Engineer: What surface does this antibody Fv cover on its target, a water stress and hypersensitive response domain-containing protein from Pseudomonadaceae?

Target: MLCHAPIRRISRAVVLLGLLSSLAGCSTWFSGDFQDPRVQLTDVEIIKARLLEQQFMLRFRIDNPNERSLPVRGLIYTVHLNDVELASGESSGWTTVPAHGSDYYEVPIHTNLWRHMKYIVRLLEKPDRPIAYRLEGELKTGMLLGRRVHIATNGEIIPGNFIPE

Starting design: VH: EVKLLESGGGLVKPGGSLKLSCTASGIILYYSFMSWVRQIPEKRLEWVASIFGGITNDYPDSVAGRFTISRDNVRNILYLQMSSLRSEDTALYYCARLLEPPYWGQGTLVTVSS VL: DIVMTQAAFSNPVTLGTSASISCRSTKSVSPSDDNTFFYWYLQKPGQSPQLLIYQISNRASGVPNRFSSSGSGTDFTLRISRVEAEDVGVYYCAQLYNGRETFGGGTKLEIK

In silico complex, binder last:
């Protein structure tokens, strides 16, 4: 089952980074009695937004359907616009999601908009055309012989819808 | 076809304030890397401010704290608010789209004199 | 800080001959980078600067093919074959990096 979700909340983020505020991750891979956790992006917080440095905090909700608590050891994450990778993030923080429970996991994203400025400006020349976005990641779970759970969300954004007054 | 038209220049005393405008057509300013560039009487060109989307965070030391770039997205007008003006700010001020390809307006003259 | 250096004057040229204008930057520019930009402008007497060249070697719309530009790294050259009277003016190089634009001091082209 592939999942996607509509934009839930839009902040004042630049078009590139505003795509992250409405995403929901869904990954389905089951092996025997173990069920992969469900991972959903619930919030995007803008920490810093300067031309050469953008910092966002992504907040994921992790649902553990299993009978045992689930260690989460990290998340590797990338964002693409169309076919171009514009940002990536990684967290190696530990948390443990209770059996049949949920917990939140925060992942910092750092970007430098200037490094992609030629590409971004070219995309924005036609603000009524959709831009495809793709957020992909791997959630590191378990202890010894742990599993990596793939998360992926995609969709489209029309840049003209995000011009503030 | 891109058109940029500056206005709002004039004579102002030292310490005064002035707001320059740049009316744009043929481009959407919010999605453009826009700047103000001035040409000082010795014909030297100097960049003074840039804006892209909601980001306006870099000014050269010569104008930092005194000049503010801003934009009206509905009217598609770029602004330069200048305060605490000095005689050294006397210049022809251009509105410009940078990046590829750049396009410049015709400029508006600001004279700061007693 | 980036510094762009140009000689203030070119050697005077005879109409119909070639001229070259040099620019040196303290910051390297590579055609493969998407975050460093290089331009040539012509400012004719009484006019605003007009774009001649963008992205090191691309001619702007309406610019005759007798204008060409080359260079990489820190050294750049604008060449004008068959100089015409309307080519008189001041030629500026410019570099845009990290949201900041830096200009050369300008080189005045003179006709003998």
């Amino acid at each position: 089952m592939l999942c996607h979700a509509p934009i839930r909340r839009i902040s004042r983020a630049v078009v590139l980074l505003g795509l992250l505020s409405s995403l929901a991750g869904c990954s389905t891979w089951f092996s025997g009695d173990f069920q992969d956790p469900r991972v959903q992006l619930t919030d995007v917080e803008i920490i810093k937004a300067r031309l050469l440095e953008q910092q966002f905090m992504l907040r994921f909700r992790i649902d553990n359907p299993n009978e045992r608590s689930l260690p989460v050891r990290g998340l590797i994450y990338t964002v693409h616009l169309n076919d171009v990778e514009l940002a990536s993030g990684e967290s190696s923080g530990w948390t443990t999601v209770p059996a049949h429970g949920s917990d939140y996991y925060e992942v910092p994203i750092h970007t430098n908009l200037w490094r992609h400025m030629k590409y971004i400006v070219r995309l924005l020349e036609k603000p009524d055309r959709p831009i495809a976005y793709r957020l992909e990641g791997e959630l590191k779970t378990g202890m010894l012989l742990g599993r990596r759970v793939h998360i992926a969300t995609n969709g489209e954004i029309i840049p003209g819808n995000f011009i503030p007054e | 076809e891109v058109k940029l038209l500056e206005s709002g220049g004039g004579l102002v005393k030292p310490g005064g304030s002035l707001k320059l405008s740049c009316t744009a057509s043929g481009i959407i300013l919010y999605y453009s890397f826009m700047s103000w560039v001035r040409q000082i009487p010795e014909k030297r060109l100097e960049w003074v401010a840039s804006i892209f989307g909601g980001i306006t965070n870099d000014y050269p030391d010569s104008v930092a704290g005194r000049f503010t770039i801003s934009r009206d997205n509905v009217r598609n007008i770029l602004y330069l608010q200048m305060s605490s003006l000095r005689s050294e700010d006397t210049a022809l001020y251009y509105c410009a789209r940078l990046l590829e390809p750049p396009y410049w307006g015709q400029g508006t003259l600001v004279t700061v004199s007693s | 800080d980036i510094v762009m250096t140009q000689a203030a004057f070119s050697n005077p040229v005879t109409l119909g001959t070639s001229a070259s204008i040099s620019c040196r930057s303290t910051k390297s520019v590579s055609p493969s980078d998407d975050n460093t930009f290089f331009y040539w402008y012509l400012q004719k007497p009484g006019q605003s600067p007009q774009l001649l060249i963008y992205q090191i070697s691309n001619r702007a719309s309406g610019v005759p093919n007798r204008f060409s530009s080359s260079g990489s790294g820190t050294d750049f050259t604008l060449r004008i074959s068959r100089v015409e009277a309307e080519d008189v003016g001041v030629y500026y190089c410019a570099q845009l990096y990290n949201g900041r634009e830096t200009f050369g001091g300008g080189t005045k082209l003179e006709i003998k």

Analyst: It covers a largely hydrophobic helical face from Leu113 to Leu124, the loop at Leu51, and the tail from Pro159 to Glu165. All structures and outcomes here are computed predictions, plausible but unmeasured. Numbering is sequential along each chain. Binder residues are labelled heavy or light, and the rest are the target's.

Engineer: With isoleucine in place of heavy Phe33 and methionine in place of light Tyr97, would the binder lose grip?

Analyst: Yes, its predicted grip loosens. Isoleucine keeps the ring's contacts with Trp114 and Met117 but loses Leu51, perhaps for lack of reach. Light position 97 only grazes Trp114 either way. The starting design remains the parent, our best so far.

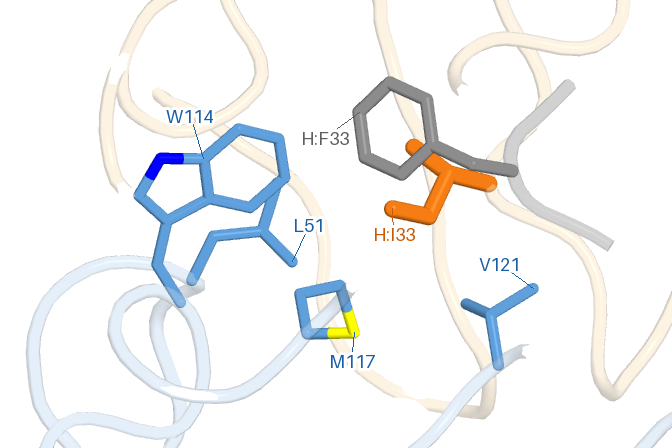
Isoleucine (orange) in place of heavy Phe33 (gray), with target Leu51, Trp114 and Met117 (blue). The close-ups each come from a single predicted structure, whose polar contacts are dashed; the text goes by what most predictions agree on, which may be fewer bonds.

Engineer: Are phenylalanine in place of heavy Tyr30, tryptophan in place of heavy Phe33 and asparagine in place of light Leu96 tolerated?

Analyst: No, predicted affinity falls sharply, with no reliable placement. Tryptophan may crowd the space among Leu51, Trp114 and Met117, but this trial cannot separate the three mutations.

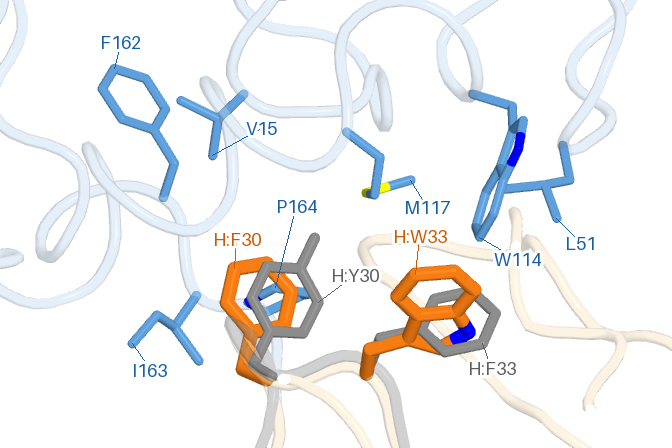
Phenylalanine and tryptophan at heavy 30 and 33, with target Trp114 and Ile163.

Engineer: Could arginine in place of both heavy Phe33 and light Gly99, with glutamate in place of light Leu96, weaken the interaction?

Analyst: Yes, it is predicted to weaken greatly, leaving the binding geometry uncertain. All three original residues lie by Trp114, where burying charges is probably costly.

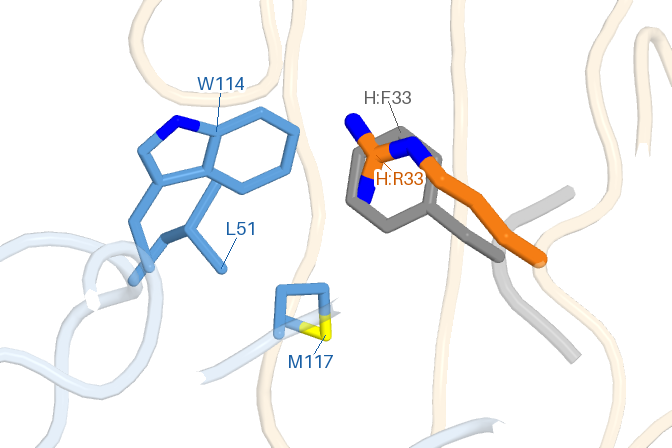
Arginine at heavy 33, with target Leu51, Trp114 and Met117.

Engineer: Would glycine in place of heavy Phe33 and isoleucine in place of light Phe37 cost grip?

Analyst: Yes, the modelled grip loosens. Glycine merely brushes Leu51, and light position 37 trades Trp114 and Lys118 for Leu52. The binder shifts, and heavy Tyr31 loses its hydrogen bond to Pro159. The two rings may help seat the helix.

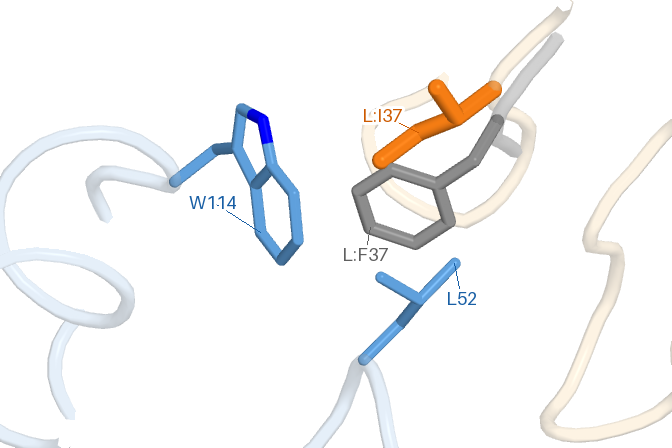
Isoleucine at light 37, with target Leu52 and Trp114.

Engineer: Does affinity survive phenylalanine in place of heavy Pro101, glutamine in place of light Tyr54 and asparagine in place of light Leu96?

Analyst: Yes, predicted affinity even improves, making this the parent. Heavy Phe101 reaches Glu125, whereas proline had no lasting contact, and neighbouring heavy Glu100 now meets Val121 and Arg122. Light Gln54 skims Arg122, while light Asn96 stays against Trp114. Wider coverage of the helix may explain the gain.

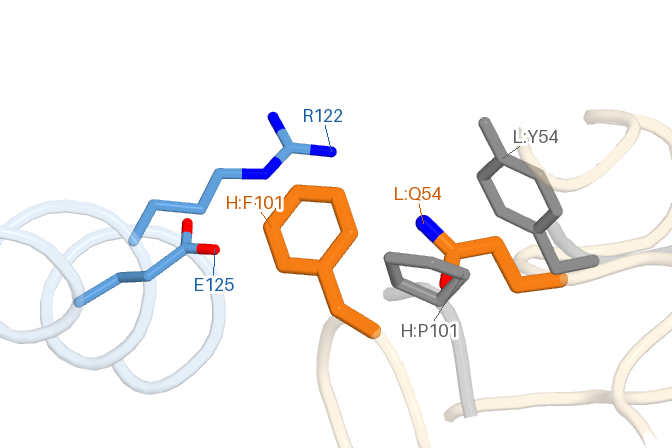
Phenylalanine at heavy 101 and glutamine at light 54, with target Arg122 and Glu125.

Engineer: Could tyrosine in place of heavy Phe101 and aspartate in place of light Gln55 weaken binding?

Analyst: Unlikely; predicted binding stays similar, and the parent stands. Aspartate turns a packing contact with Lys118 into a salt bridge, but tyrosine lets go of Glu125, so the effects may cancel.

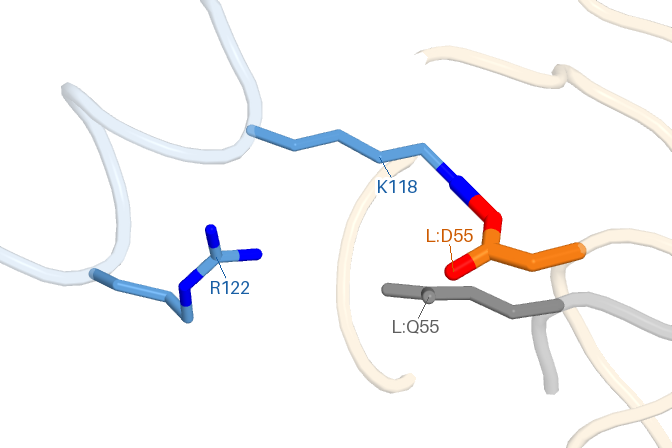
Aspartate at light 55, with target Lys118 and Arg122.

Engineer: With aspartate in place of heavy Tyr30, valine in place of heavy Leu99 and glutamine in place of light Asn35, would grip suffer?

Analyst: Yes, predicted grip loosens drastically, and no dependable complex emerges. In the parent, the tyrosine lies on Ile163 and Pro164, the leucine on Trp114 and Met117, and the asparagine on Arg115. Adding charge at one hydrophobic patch and shortening a side chain at another could both hurt.

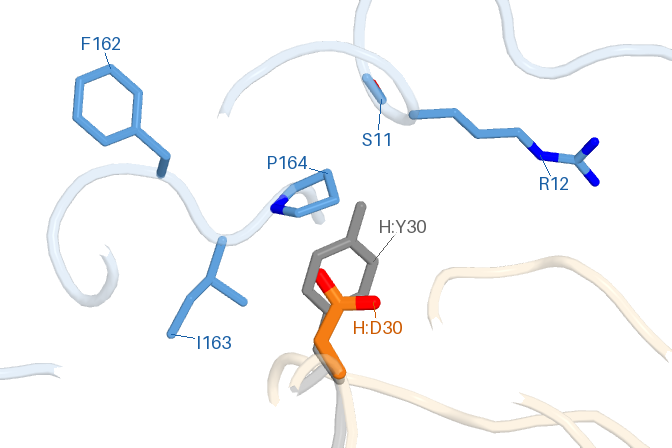
Aspartate at heavy 30, with target Ile163 and Pro164.

Engineer: Are phenylalanine in place of heavy Tyr30 and leucine in place of heavy Tyr31 tolerated?

Analyst: Yes, computed affinity improves, and both carry forward. Phenylalanine keeps Ile163 and Pro164. Leucine retains Leu124, Pro127 and Pro159, though it gives up hydrogen bonds to the backbone of Pro159 and Phe162. It may suit that nonpolar patch, but the contacts do not clearly explain the gain.

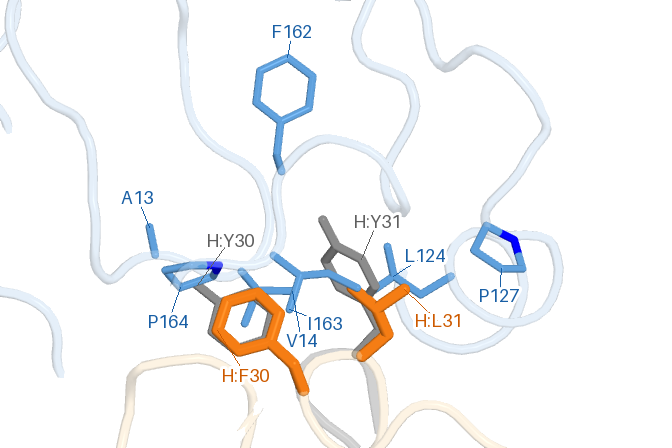
Phenylalanine and leucine at heavy 30 and 31, with target Leu124, Pro127 and Ile163.

Engineer: Could leucine in place of heavy Phe30, phenylalanine in place of heavy Leu31 and tyrosine in place of heavy Phe52 weaken the interaction?

Analyst: Yes, a large loss is predicted, without a trustworthy arrangement. Heavy Phe52 rests on Met117, Ile120 and Leu124, where an added hydroxyl might lack a partner. Reshaping the other two side chains could also contribute.

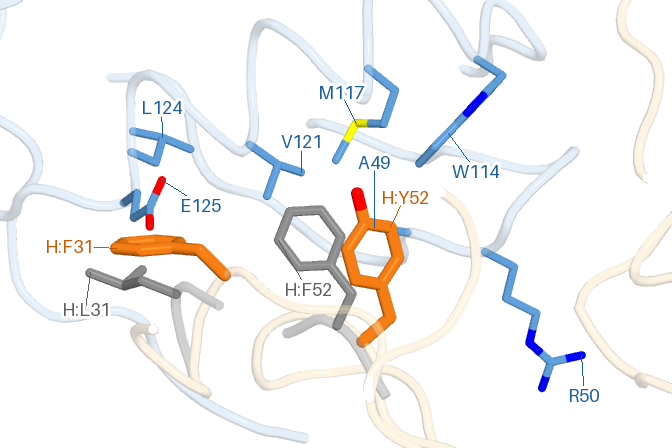
Phenylalanine and tyrosine at heavy 31 and 52, with target Met117 and Leu124.

Engineer: Would threonine in place of heavy Ile55, arginine in place of heavy Asn57 and isoleucine in place of light Asn98 loosen the grip?

Analyst: Yes, severely in the prediction, which cannot place the binder reliably. Heavy Ile55 covers Ala49, Arg50 and Leu51, heavy Asn57 grazes Leu51, and light Asn98 hydrogen-bonds to Trp114. Extra polarity near Leu51 and the loss of that bond are plausible causes.

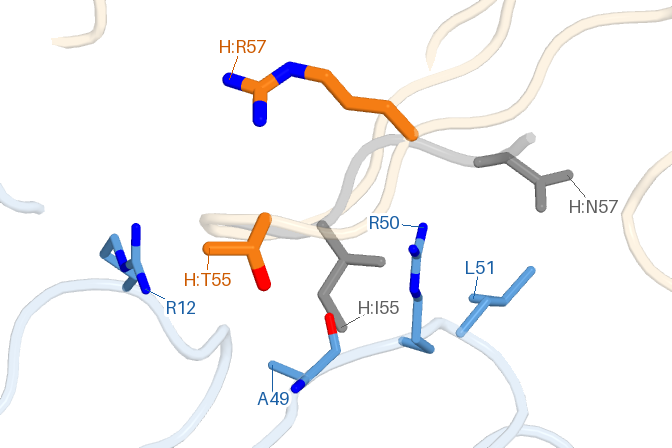
Threonine and arginine at heavy 55 and 57, with target Ala49, Arg50 and Leu51.

Engineer: Is affinity preserved with threonine in place of heavy Leu31, tryptophan in place of heavy Glu100 and tyrosine in place of light Asp34?

Analyst: No, expected affinity drops steeply, and the docking is uncertain. Tryptophan cannot keep the glutamate's salt bridge with Arg122, and threonine offers Leu124 less nonpolar surface. Tyrosine might disturb the light loop's backbone hydrogen bonds to Met117 and Lys118.

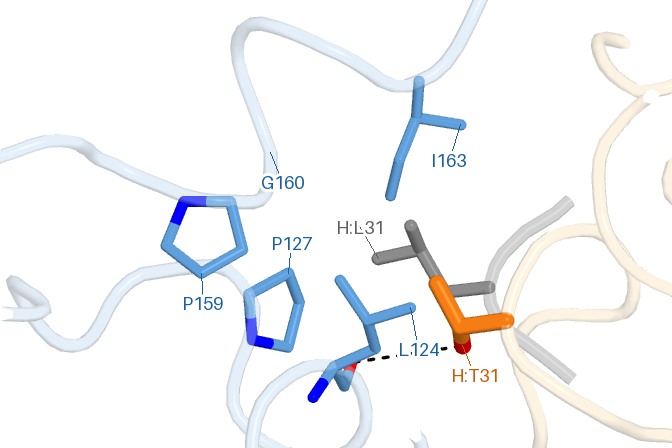
Threonine at heavy 31, with target Leu124, Pro127 and Pro159.

Engineer: Could tyrosine in place of heavy Phe30, phenylalanine in place of heavy Gly54 and leucine in place of heavy Ile55 weaken binding?

Analyst: Unlikely; predicted binding strengthens, and this becomes the parent. Where glycine hardly met the target, heavy Phe54 lies against strand residues Ile46, Ala49 and Phe56. Heavy Leu55 keeps Ala49 and Leu51, exchanging Arg50 for the target's Gln54, and heavy Thr56 gains hydrogen bonds to Ala49's backbone. Heavy Tyr30 keeps the tail contacts. The added hydrophobic burial probably helps, though no mutation is isolated.

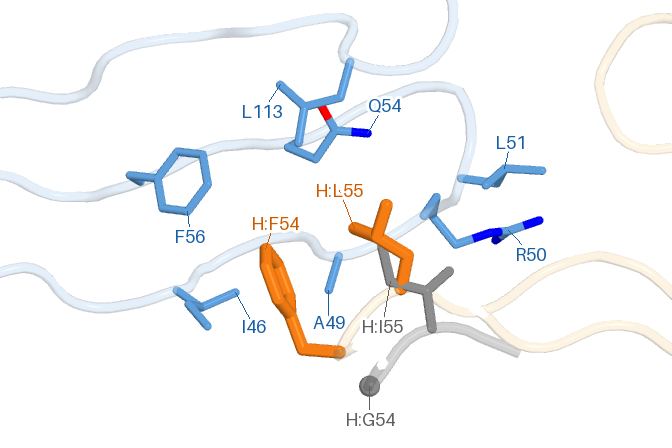
Phenylalanine and leucine at heavy 54 and 55, with target Ile46, Ala49, Leu51 and Phe56.

Engineer: With alanine in place of both heavy Thr56 and light Gly99, would the binder lose grip?

Analyst: No, its modelled grip stays about the same, so the parent is kept. Heavy Ala56 preserves the backbone-to-backbone bond with Ala49. Light Ala99 settles against Leu51 and Trp114, possibly offset by light Asn98 losing Leu52 and its bond to Trp114.

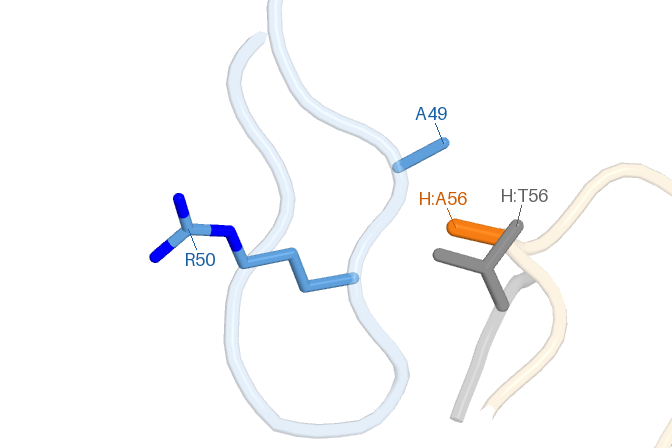
Alanine at heavy 56, with target Ala49 and Arg50.

Engineer: Are tyrosine in place of heavy Phe52, valine in place of heavy Asp58 and lysine in place of heavy Glu100 tolerated?

Analyst: No, much of the predicted affinity is lost, along with any clear binding mode. Heavy Asp58 has no stable contact, so suspicion falls on a hydroxyl against the hydrophobic helix face and a positive charge facing Arg122.

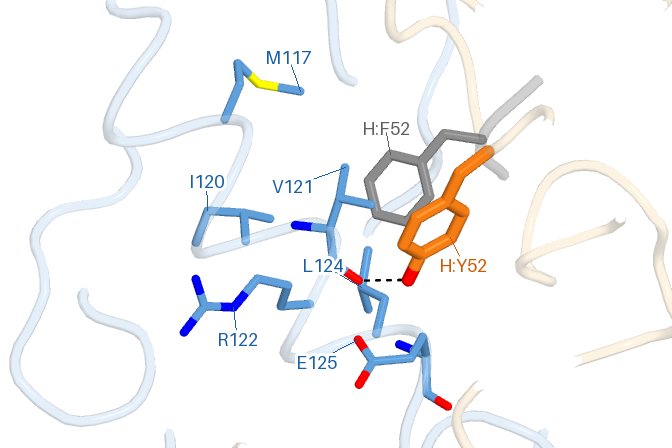
Tyrosine at heavy 52, with target Met117, Ile120 and Leu124.

Engineer: Could aspartate in place of both heavy Thr56 and light Asn35, with tryptophan in place of light Asn98, weaken the interaction?

Analyst: Unlikely; it is computed to stay similar, and the parent remains. Heavy Asp56 keeps the backbone bond to Ala49. At Trp114, light position 98 swaps a hydrogen bond for packing, while light position 35 does the reverse through its backbone and loses Arg115, apparently an even trade.

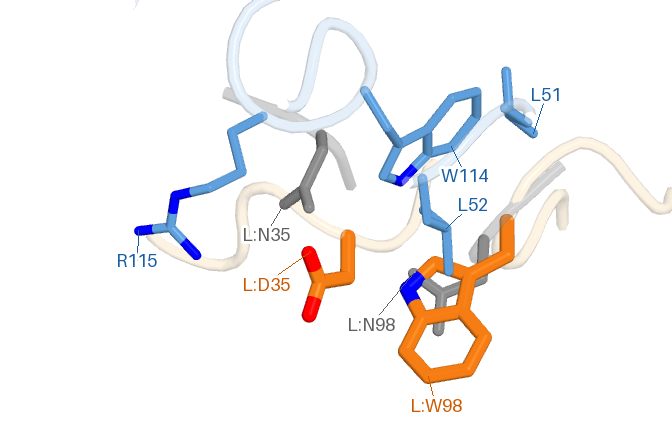
Aspartate and tryptophan at light 35 and 98, with target Leu52, Trp114 and Arg115.

Engineer: Which design comes out best overall?

Analyst: The one carrying heavy Leu31, Phe54, Leu55 and Phe101 with light Gln54 and Asn96. It is predicted to bind far better than the start, with a confidently modelled interface.

Final design: VH: EVKLLESGGGLVKPGGSLKLSCTASGIILYLSFMSWVRQIPEKRLEWVASIFGFLTNDYPDSVAGRFTISRDNVRNILYLQMSSLRSEDTALYYCARLLEFPYWGQGTLVTVSS VL: DIVMTQAAFSNPVTLGTSASISCRSTKSVSPSDDNTFFYWYLQKPGQSPQLLIQQISNRASGVPNRFSSSGSGTDFTLRISRVEAEDVGVYYCAQNYNGRETFGGGTKLEIK

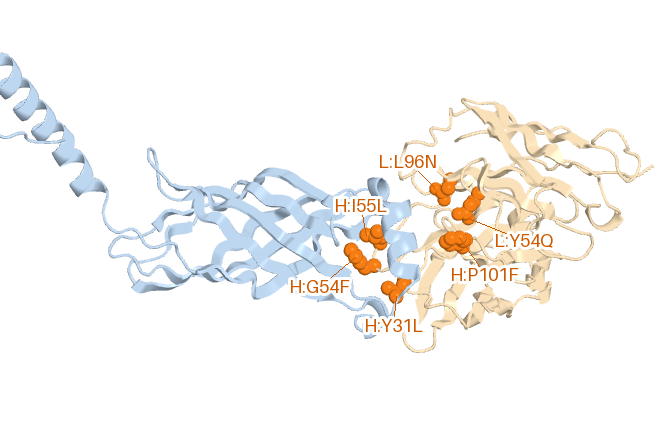
The final complex, target pale blue and binder pale orange, with side chains that differ from the start as orange spheres.

Engineer: What does this target want from a binder?

Analyst: The predictions favor broad hydrophobic coverage. That means phenylalanine at heavy 33 by Leu51, at heavy 52 and light 37 on the helix, and at heavy 54 on the strands. Leucines at heavy 31, 55 and 99 fill in around them, and either tyrosine or phenylalanine at heavy 30 covers the tail. Along the helix's charged edge, they favor glutamate at heavy 100 opposite Arg122, with phenylalanine beside it at heavy 101. Heavy 56 bonds through its backbone and accepts several side chains.

They disfavor replacing heavy Phe33 or Glu100, adding a hydroxyl at heavy 52, and putting charges against the hydrophobic patches. Because every trial combines mutations, each of these preferences remains an inference.